An isoleucine on a strand of the target, the probable endolytic peptidoglycan transglycosylase RlpA, is ringed by side chains from three helices of a 92-residue minibinder.

Target sequence: MGIMTASWYGPRFHGKITANGEIYNQMALTAAHKSLPFGTLLQITNLRNGKSIIVRINDRGPYIDGRDLDLSKGTAKTLGILHRGIVRVKVQEIVINSDTQPASTLN

Starting binder: NETLLEKIANVLLSAQADGEGKSEKEKKEFVKERKAEVVEGMKNKIKEKGITEEEYSVMILKEAIKSDEEGGYTKIAEYVQKNLDKVKKLIQ

Backbone model:
């Protein structure tokens, strides 16, 4: 999947309802994306420090040009980017049995 | 917007907007903009779990209330207190 521009949820989002129909837990390892299927697993690497983590897509957005991902607070903490606004990250989809293209088709 | 899921979505999104300090106008727009997406996600989650809308509604409200107890900012517990009779019927 290459390089994406990521931010993380600001304060005051813990407990929001996500587009996936679950409650956002800021300590869970999750992210928002405009179109990737819910449940997609992404390995995200902070190229500055080499830290890496796997997140699950459970929400939609961000709907701002130039931003590809919103990371949970827990994800941002693990990657060492809590004190940064927008970062470029390496993203690889984790596929268990087959590659899937994130759908332009919504179910 | 009179379905059970639409009502639950209105409650959750309104509580979130209040927790974020939105004005009434901002809250109205926020709910309007997100409600359809949230309801669709709820339907998909219900199908995935194989549960009823009522079971989902109880589950999601309990999770949202728990998040407030964990330092969340949705004010959902306050909304639930104001609508206690409805919530009791759902929980049974």
């Amino acid at each position: 999947m290459g390089i994406m521009t990521a931010s993380w949820y600001g304060p005051r989002f813990h407990g929001k309802i996500t587009a996936n129909g679950e409650i956002y837990n800021q300590m869970a390892l999750t992210a928002a994306h405009k179109s990737l299927p819910f449940g997609t697993l992404l390995q995200i690497t902070n190229l500055r420090n080499g830290k890496s983590i796997i997140v699950r897509i459970n929400d939609r957005g961000p709907y701002i040009d130039g931003r590809d991902l919103d990371l949970s607070k827990g994800t941002a903490k693990t990657l060492g980017i809590l004190h940064r606004g927008i970062v470029r990250v390496k993203v690889q989809e984790i596929v268990i049995n087959s590659d899937t293209q994130p759908a332009s088709t919504l179910n | 917007n009179e379905t059970l899921l639409e009502k639950i979505a209105n409650v959750l999104l309104s509580a979130q907007a209040d927790g974020e300090g939105k004005s009434e106008k901002e809250k109205k727009e926020f709910v309007k903009e997100r409600k359809a997406e949230v309801v669709e996600g709820m339907k998909n989650k219900i199908k995935e779990k194989g549960i009823t809308e009522e079971e989902y509604s109880v589950m999601i409200l309990k999770e949202a209330i728990k998040s407030d107890e964990e330092g969340g900012y949705t004010k959902i517990a306050e909304y639930v207190q104001k609508n206690l009779d409805k919530v009791k019927k759902l929980i049974q």

That residue, Ile17, meets binder Leu12, Leu13, Val38, Met42 and Ile60. All structures and binding outcomes here are computed, and none is measured. Each design is compared with its parent sequence, the best so far.

## Design 1

Swapping binder Glu37 to Lys (helix 2) and Glu63 to Asp (helix 3) is predicted to weaken binding greatly. Glu37 originally lies against target Ala19 and Arg60, and Glu63 against target Ile23. No reliable complex emerges; lysine may repel Arg60, but the swaps cannot be separated.

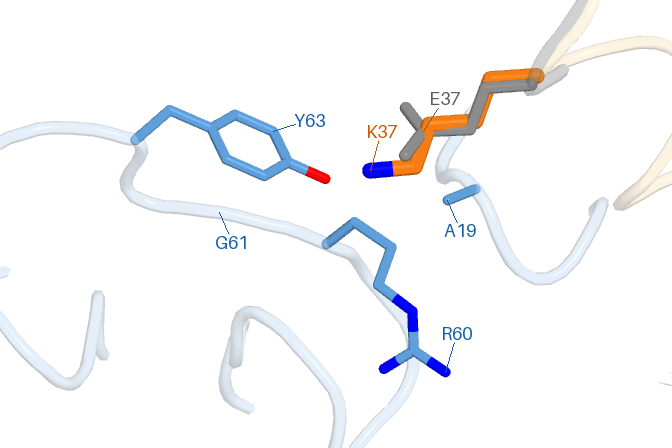
Glu37 to Lys, overlaid on the parent pose, with the old side chain gray, the new orange, and target Ala19, Arg60 and Tyr63 blue. The close-ups each come from a single predicted structure, whose polar contacts are dashed; the discussion ignores those that don't recur across predictions.

## Design 2

With binder Ser67 to Arg (helix 3) and Ile76 to Glu (helix 4), predicted affinity is much higher. Serine contacts only target His14, whereas the longer arginine also reaches Gly15, Ile23 and Asn25. Binder Asp68 gains a salt bridge to target Lys16, and binder Tyr73 gains hydrogen bonds to the target backbone. Position 76 makes no lasting contact either way, so arginine is the likelier contributor. Both swaps are kept.

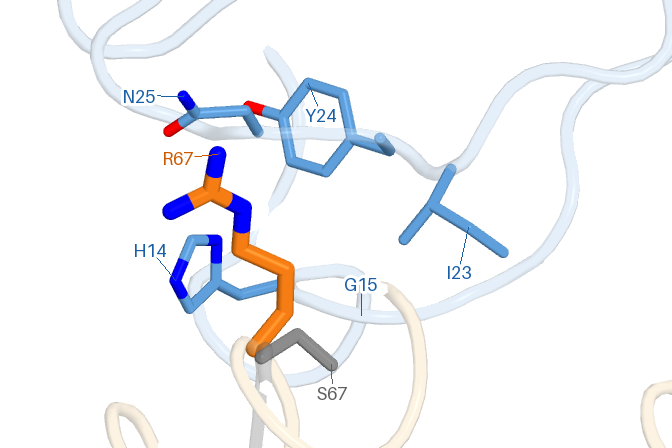
Ser67 to Arg beside target His14, Gly15, Ile23 and Asn25.

## Design 3

Changing binder Gly41 to Tyr and Lys45 to Glu, both in helix 2, ranks far worse. Gly41 grazes target Ala19, Asn20 and Gly21, while Lys45 forms a salt bridge with target Glu22. The variant cannot be placed confidently, perhaps because tyrosine crowds the surface and glutamate faces a like charge.

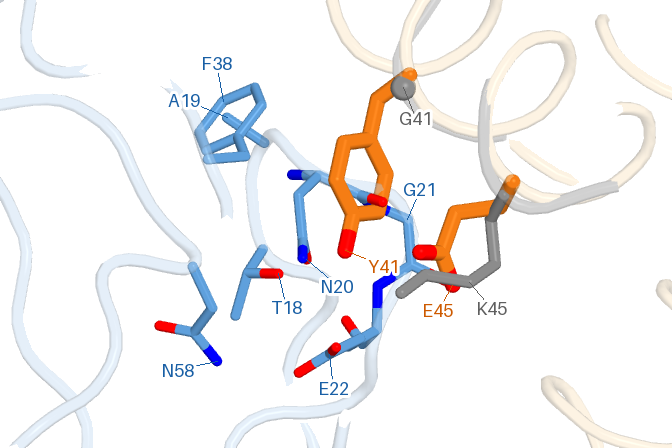
Gly41 to Tyr and Lys45 to Glu, overlaid on the parent pose near target Ala19, Asn20 and Glu22.

## Design 4

Binder Tyr73 to Asp (a loop) and Asn83 to His (helix 4) are together predicted to be harmful. Tyrosine rests on target Arg12 and hydrogen-bonds to the backbone of Pro11 and Arg12; aspartate holds no stable contact. Neither residue at 83 engages the target steadily, which points to the lost tyrosine interactions.

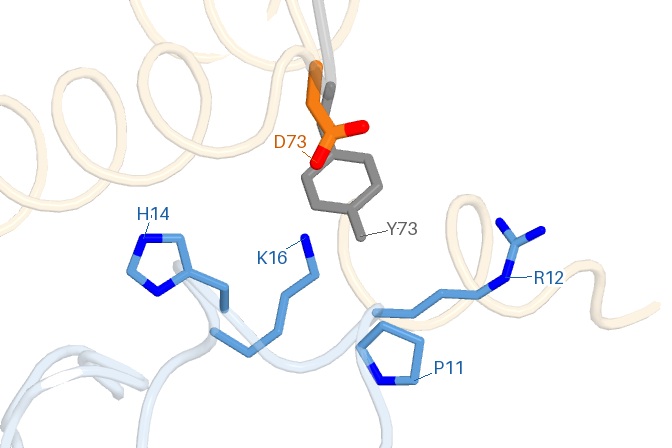
Tyr73 to Asp near target Pro11 and Arg12.

## Design 5

Predicted affinity is much lower with binder Lys45 to Tyr and Arg67 to Gln. Tyrosine cannot retain the salt bridge to target Glu22, and glutamine may be too short to span target His14, Gly15, Ile23 and Asn25. The binding geometry is left uncertain.

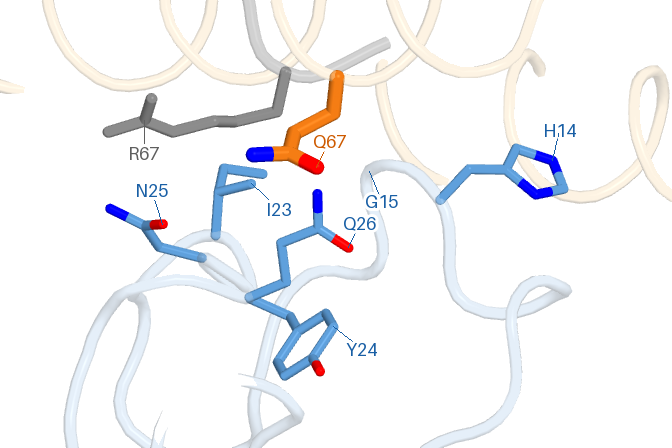
Arg67 to Gln beside target His14, Ile23 and Asn25.

## Design 6

Replacing binder residues with the swaps Glu20 to Tyr (helix 1) and Tyr56 to Thr (helix 3) ranks far worse. Glu20 only brushes target Arg12 and Phe13, while Tyr56 hydrogen-bonds to the backbone of target Gly21. Threonine probably falls short of that backbone, though there is no dependable complex to check.

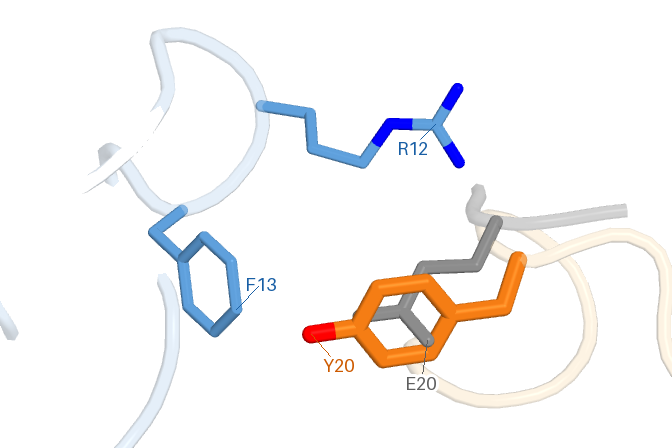
Glu20 to Tyr, overlaid on the parent pose near target Arg12 and Phe13.

## Design 7

Binder Lys45 to Ala with Glu63 to Val is predicted to weaken binding sharply. Alanine gives up the salt bridge to target Glu22 and merely skims Asn20, whereas valine preserves contact with target Ile23. Binder Tyr73 also loses its hydrogen bond to target Arg12. The missing charge pair is a plausible cause.

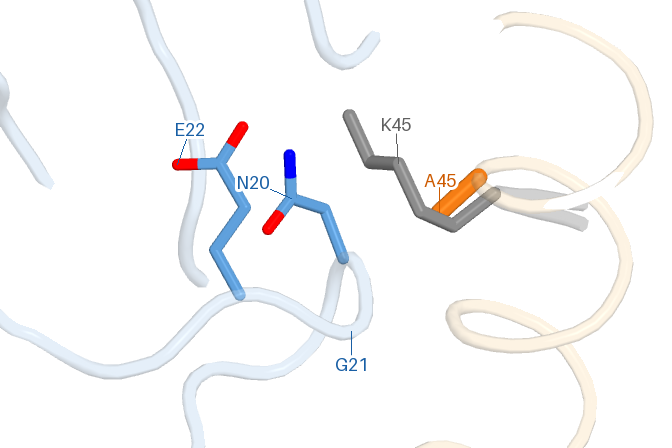
Lys45 to Ala near target Asn20 and Glu22.

## Design 8

The design with binder Gln16 to Glu and Glu20 to Asp, both in helix 1, ranks better. Position 16 stays against target Lys16, and Asp20 turns a glancing contact with target Arg12 into a salt bridge. Well-placed acids appear to suit this basic patch, even though binder Tyr73 loses its hydrogen bonds to the target backbone. Both swaps carry forward.

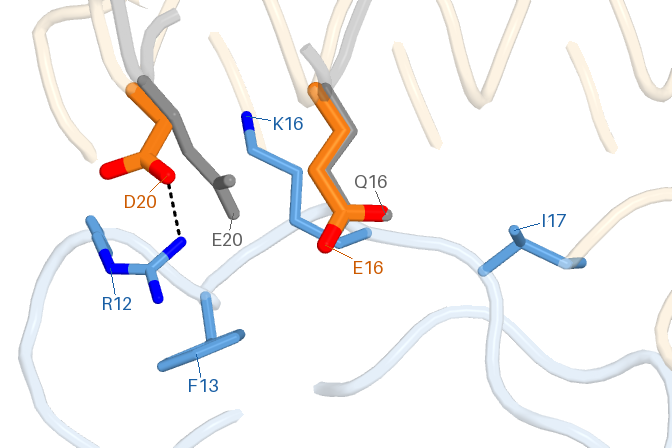
Gln16 to Glu and Glu20 to Asp beside target Arg12 and Lys16.

## Design 9

Binder Leu12 to Met and Leu13 to Tyr (helix 1), with Glu70 to Arg (helix 3), are predicted to be very harmful. Both leucines press against target Ile17, and Glu70 hydrogen-bonds to target His14. No convincing arrangement remains, which could reflect disturbed nonpolar packing, the charge reversal or both.

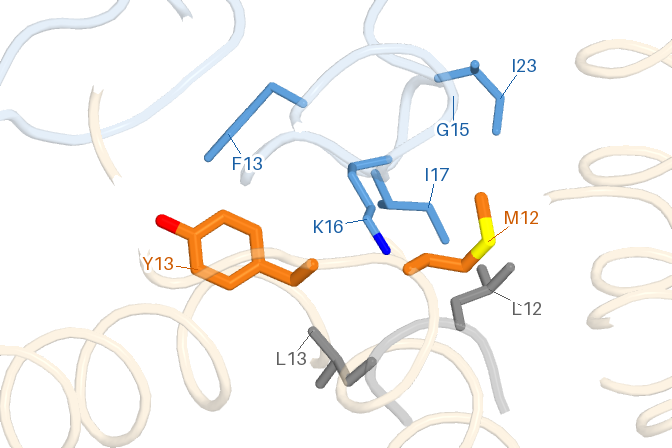
Leu12 to Met and Leu13 to Tyr near target Phe13 and Ile17.

## Design 10

Predicted affinity is far lower after binder Asp20 to Trp, Ile60 to Gln (helix 3) and Tyr73 to Glu. Asp20 and Tyr73 both contact target Arg12, while Ile60 covers target Ile17, Glu22 and Ile23. Removing a salt bridge and putting an amide between isoleucines may explain why the binder has no clear placement.

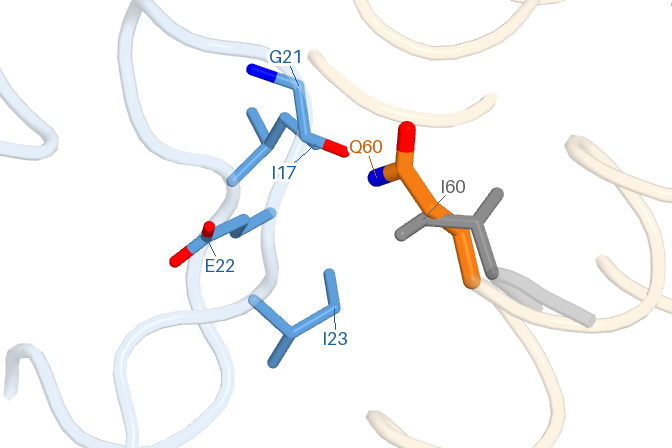
Ile60 to Gln, overlaid on the parent pose near target Ile17, Glu22 and Ile23.

## Design 11

Combining binder Glu16 to Tyr, Gly41 to Thr and Glu70 to Asn ranks much worse. The swaps remove acids that contact target Lys16 and His14, and add a branched side chain close to target Asn20. Without a trustworthy complex, any of them could be responsible.

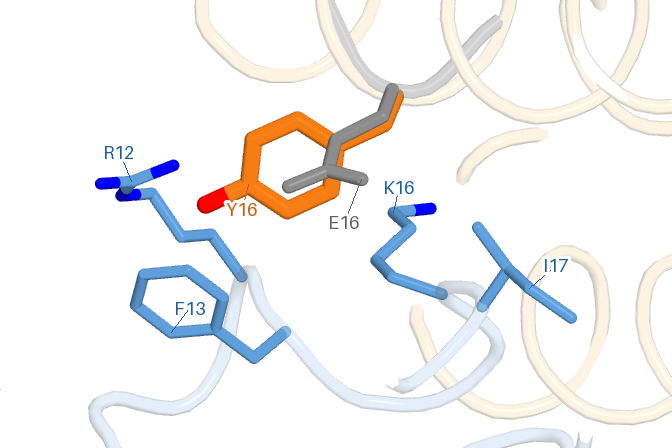
Glu16 to Tyr, overlaid on the parent pose near target Phe13 and Lys16.

## Design 12

Binder Gly41 to Met, Lys49 to Arg (helix 2) and Glu70 to Asp are predicted to weaken binding severely. Lys49 has no persistent target contact, and aspartate keeps the acid that meets target His14. Crowding at position 41 is therefore the main suspect, as tyrosine, threonine and now methionine there all accompany an unreliable complex.

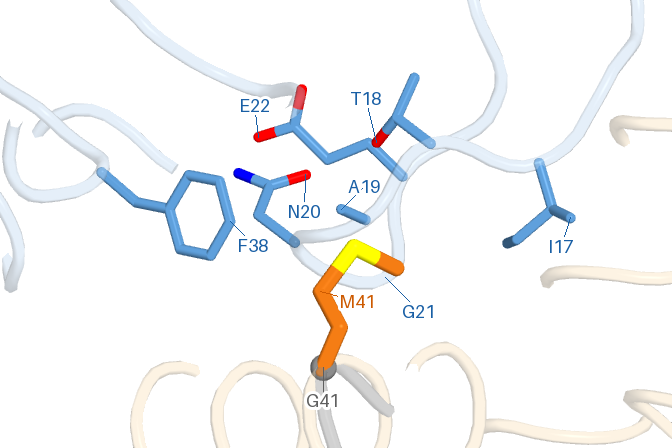
Gly41 to Met, overlaid on the parent pose near target Ala19, Asn20 and Gly21.

## Design 13

With binder Arg34 to Pro (helix 2) and Lys45 to Thr, the design ranks far worse. Arg34 lightly touches target Ile17, Thr18, Ala19 and Asp59. Proline may distort the helix, and threonine cannot pair charges with target Glu22, but the new contacts are unresolved.

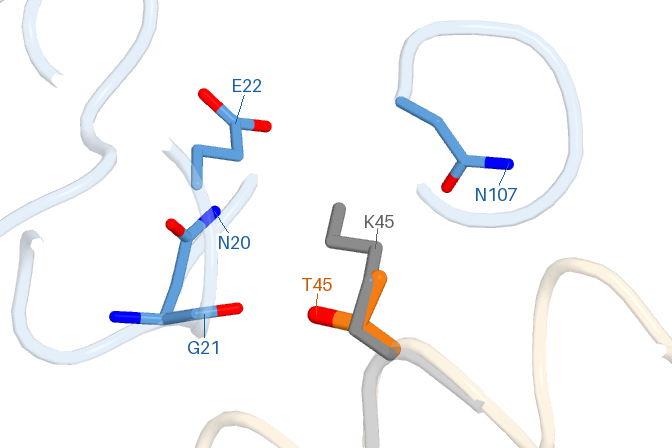
Lys45 to Thr, overlaid on the parent pose near target Asn20 and Glu22.

## Design 14

Binder Asp68 to Asn (helix 3), Tyr73 to Met and Asn83 to His are together predicted to strengthen binding. Asn68 trades the salt bridge with target Lys16 for hydrogen bonds to Lys16 and the Gly15 backbone. Met73 leaves target Arg12 and just grazes Lys16, and His83 has no steady contact. The new bonds may drive the gain, and tyrosine may matter less now that binder Asp20 holds Arg12. All three swaps are kept.

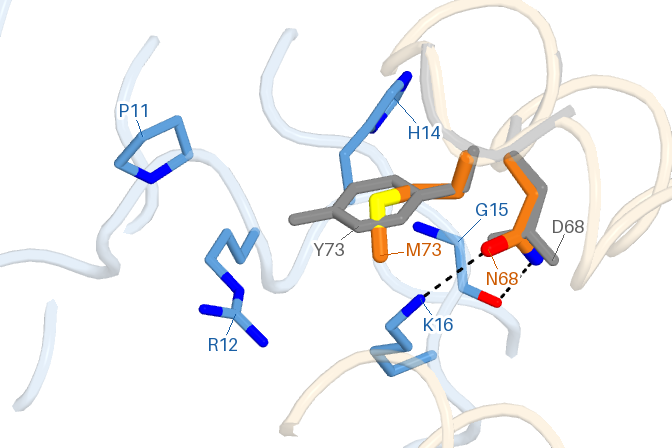
Asp68 to Asn and Tyr73 to Met near target Arg12, Gly15 and Lys16.

## Design 15

Predicted affinity is much lower for binder Leu12 to Tyr with Glu16 to Gln. The ring may not fit where leucine meets target Ile17, and glutamine removes a negative charge beside target Lys16. No credible complex forms; since earlier parent sequences accommodate Gln16, tyrosine seems the greater problem.

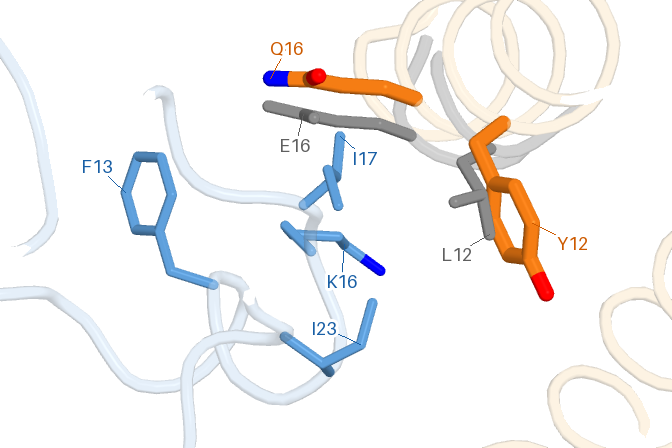
Leu12 to Tyr and Glu16 to Gln, overlaid on the parent pose near target Lys16 and Ile17.

## Design 16

Binder Arg34 to Glu, Glu37 to Val and Ala64 to Leu (helix 3) are predicted to be strongly harmful. Glu34 has no lasting contact, and Val37 loses target Arg60 and scarcely reaches Ala19. Leu64 still meets target Ile23, but its bulk may shift the helices: binder Leu13 and Ile60 both leave target Ile17. New links from binder Glu16 to target Phe13 and Lys16, and from binder Arg67 to the Ile23 backbone, apparently do not compensate.

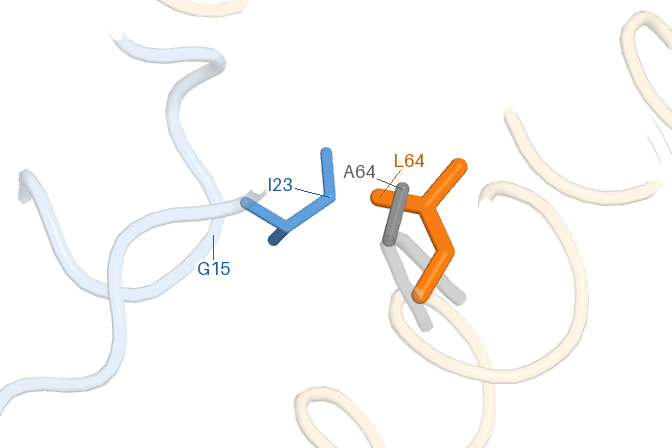
Ala64 to Leu beside target Gly15 and Ile23.

## Design 17

Predicted affinity is about unchanged with binder Arg34 to Ile, Glu37 to Leu and Glu70 to Asp. Ile34 and binder Phe30 gain nonpolar contact with target Tyr63, Leu37 loses target Arg60, and Asp70 keeps the hydrogen bond to target His14. Binder Leu12 gains a backbone hydrogen bond with target Ile17, while binder Asn68 loses its bond to target Gly15. Gains and losses seem to cancel, and the parent sequence stays.

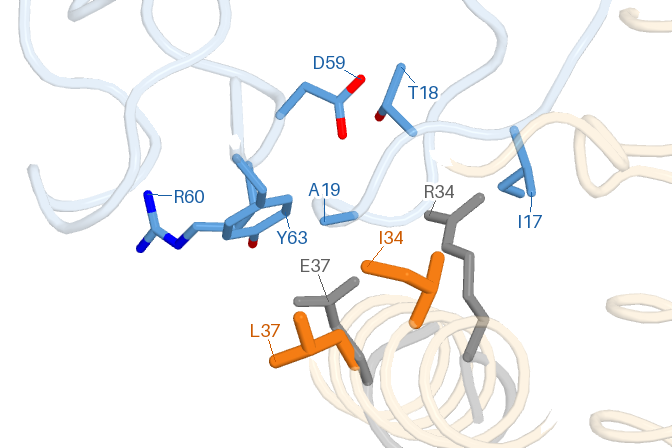
Glu37 to Leu and Arg34 to Ile near target Ala19, Arg60 and Tyr63.

## What the predictions favor

Design 14 is the overall best and ranks far better than the start. It carries Gln16 to Glu, Glu20 to Asp, Ser67 to Arg, Asp68 to Asn, Tyr73 to Met, Ile76 to Glu and Asn83 to His.

Final binder: NETLLEKIANVLLSAEADGDGKSEKEKKEFVKERKAEVVEGMKNKIKEKGITEEEYSVMILKEAIKRNEEGGMTKEAEYVQKHLDKVKKLIQ

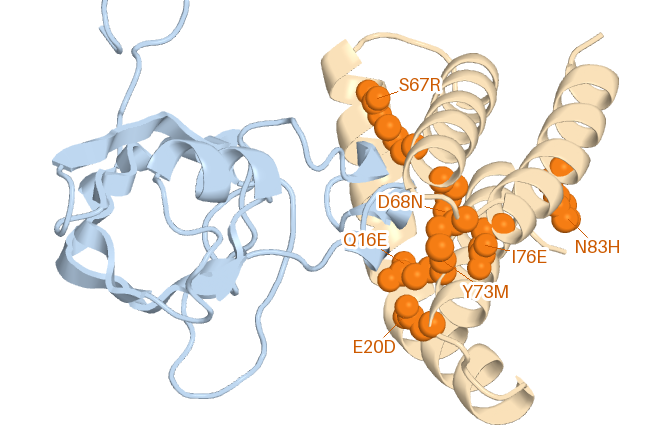
The final complex, with the target pale blue, the binder pale orange and side chains changed from the start as orange spheres.

Because swaps always come in groups, individual preferences are inferences. The predictions favor a snug nonpolar cluster of binder Leu12, Leu13, Val38, Met42 and Ile60 around target Ile17, with a small Ala64 against target Ile23. Around it they favor complementary charges: binder Asp20, Glu16, Glu37 and Lys45 facing target Arg12, Lys16, Arg60 and Glu22, respectively. A long Arg67 and hydrogen-bonding side chains at binder positions 56, 68 and 70 complete the modelled interface.

Changes to avoid in the binder, by the same predictions, are added bulk at Gly41 or Ala64, aromatic or polar replacements in the nonpolar cluster, proline in helix 2, and loss of the positive charge at position 45.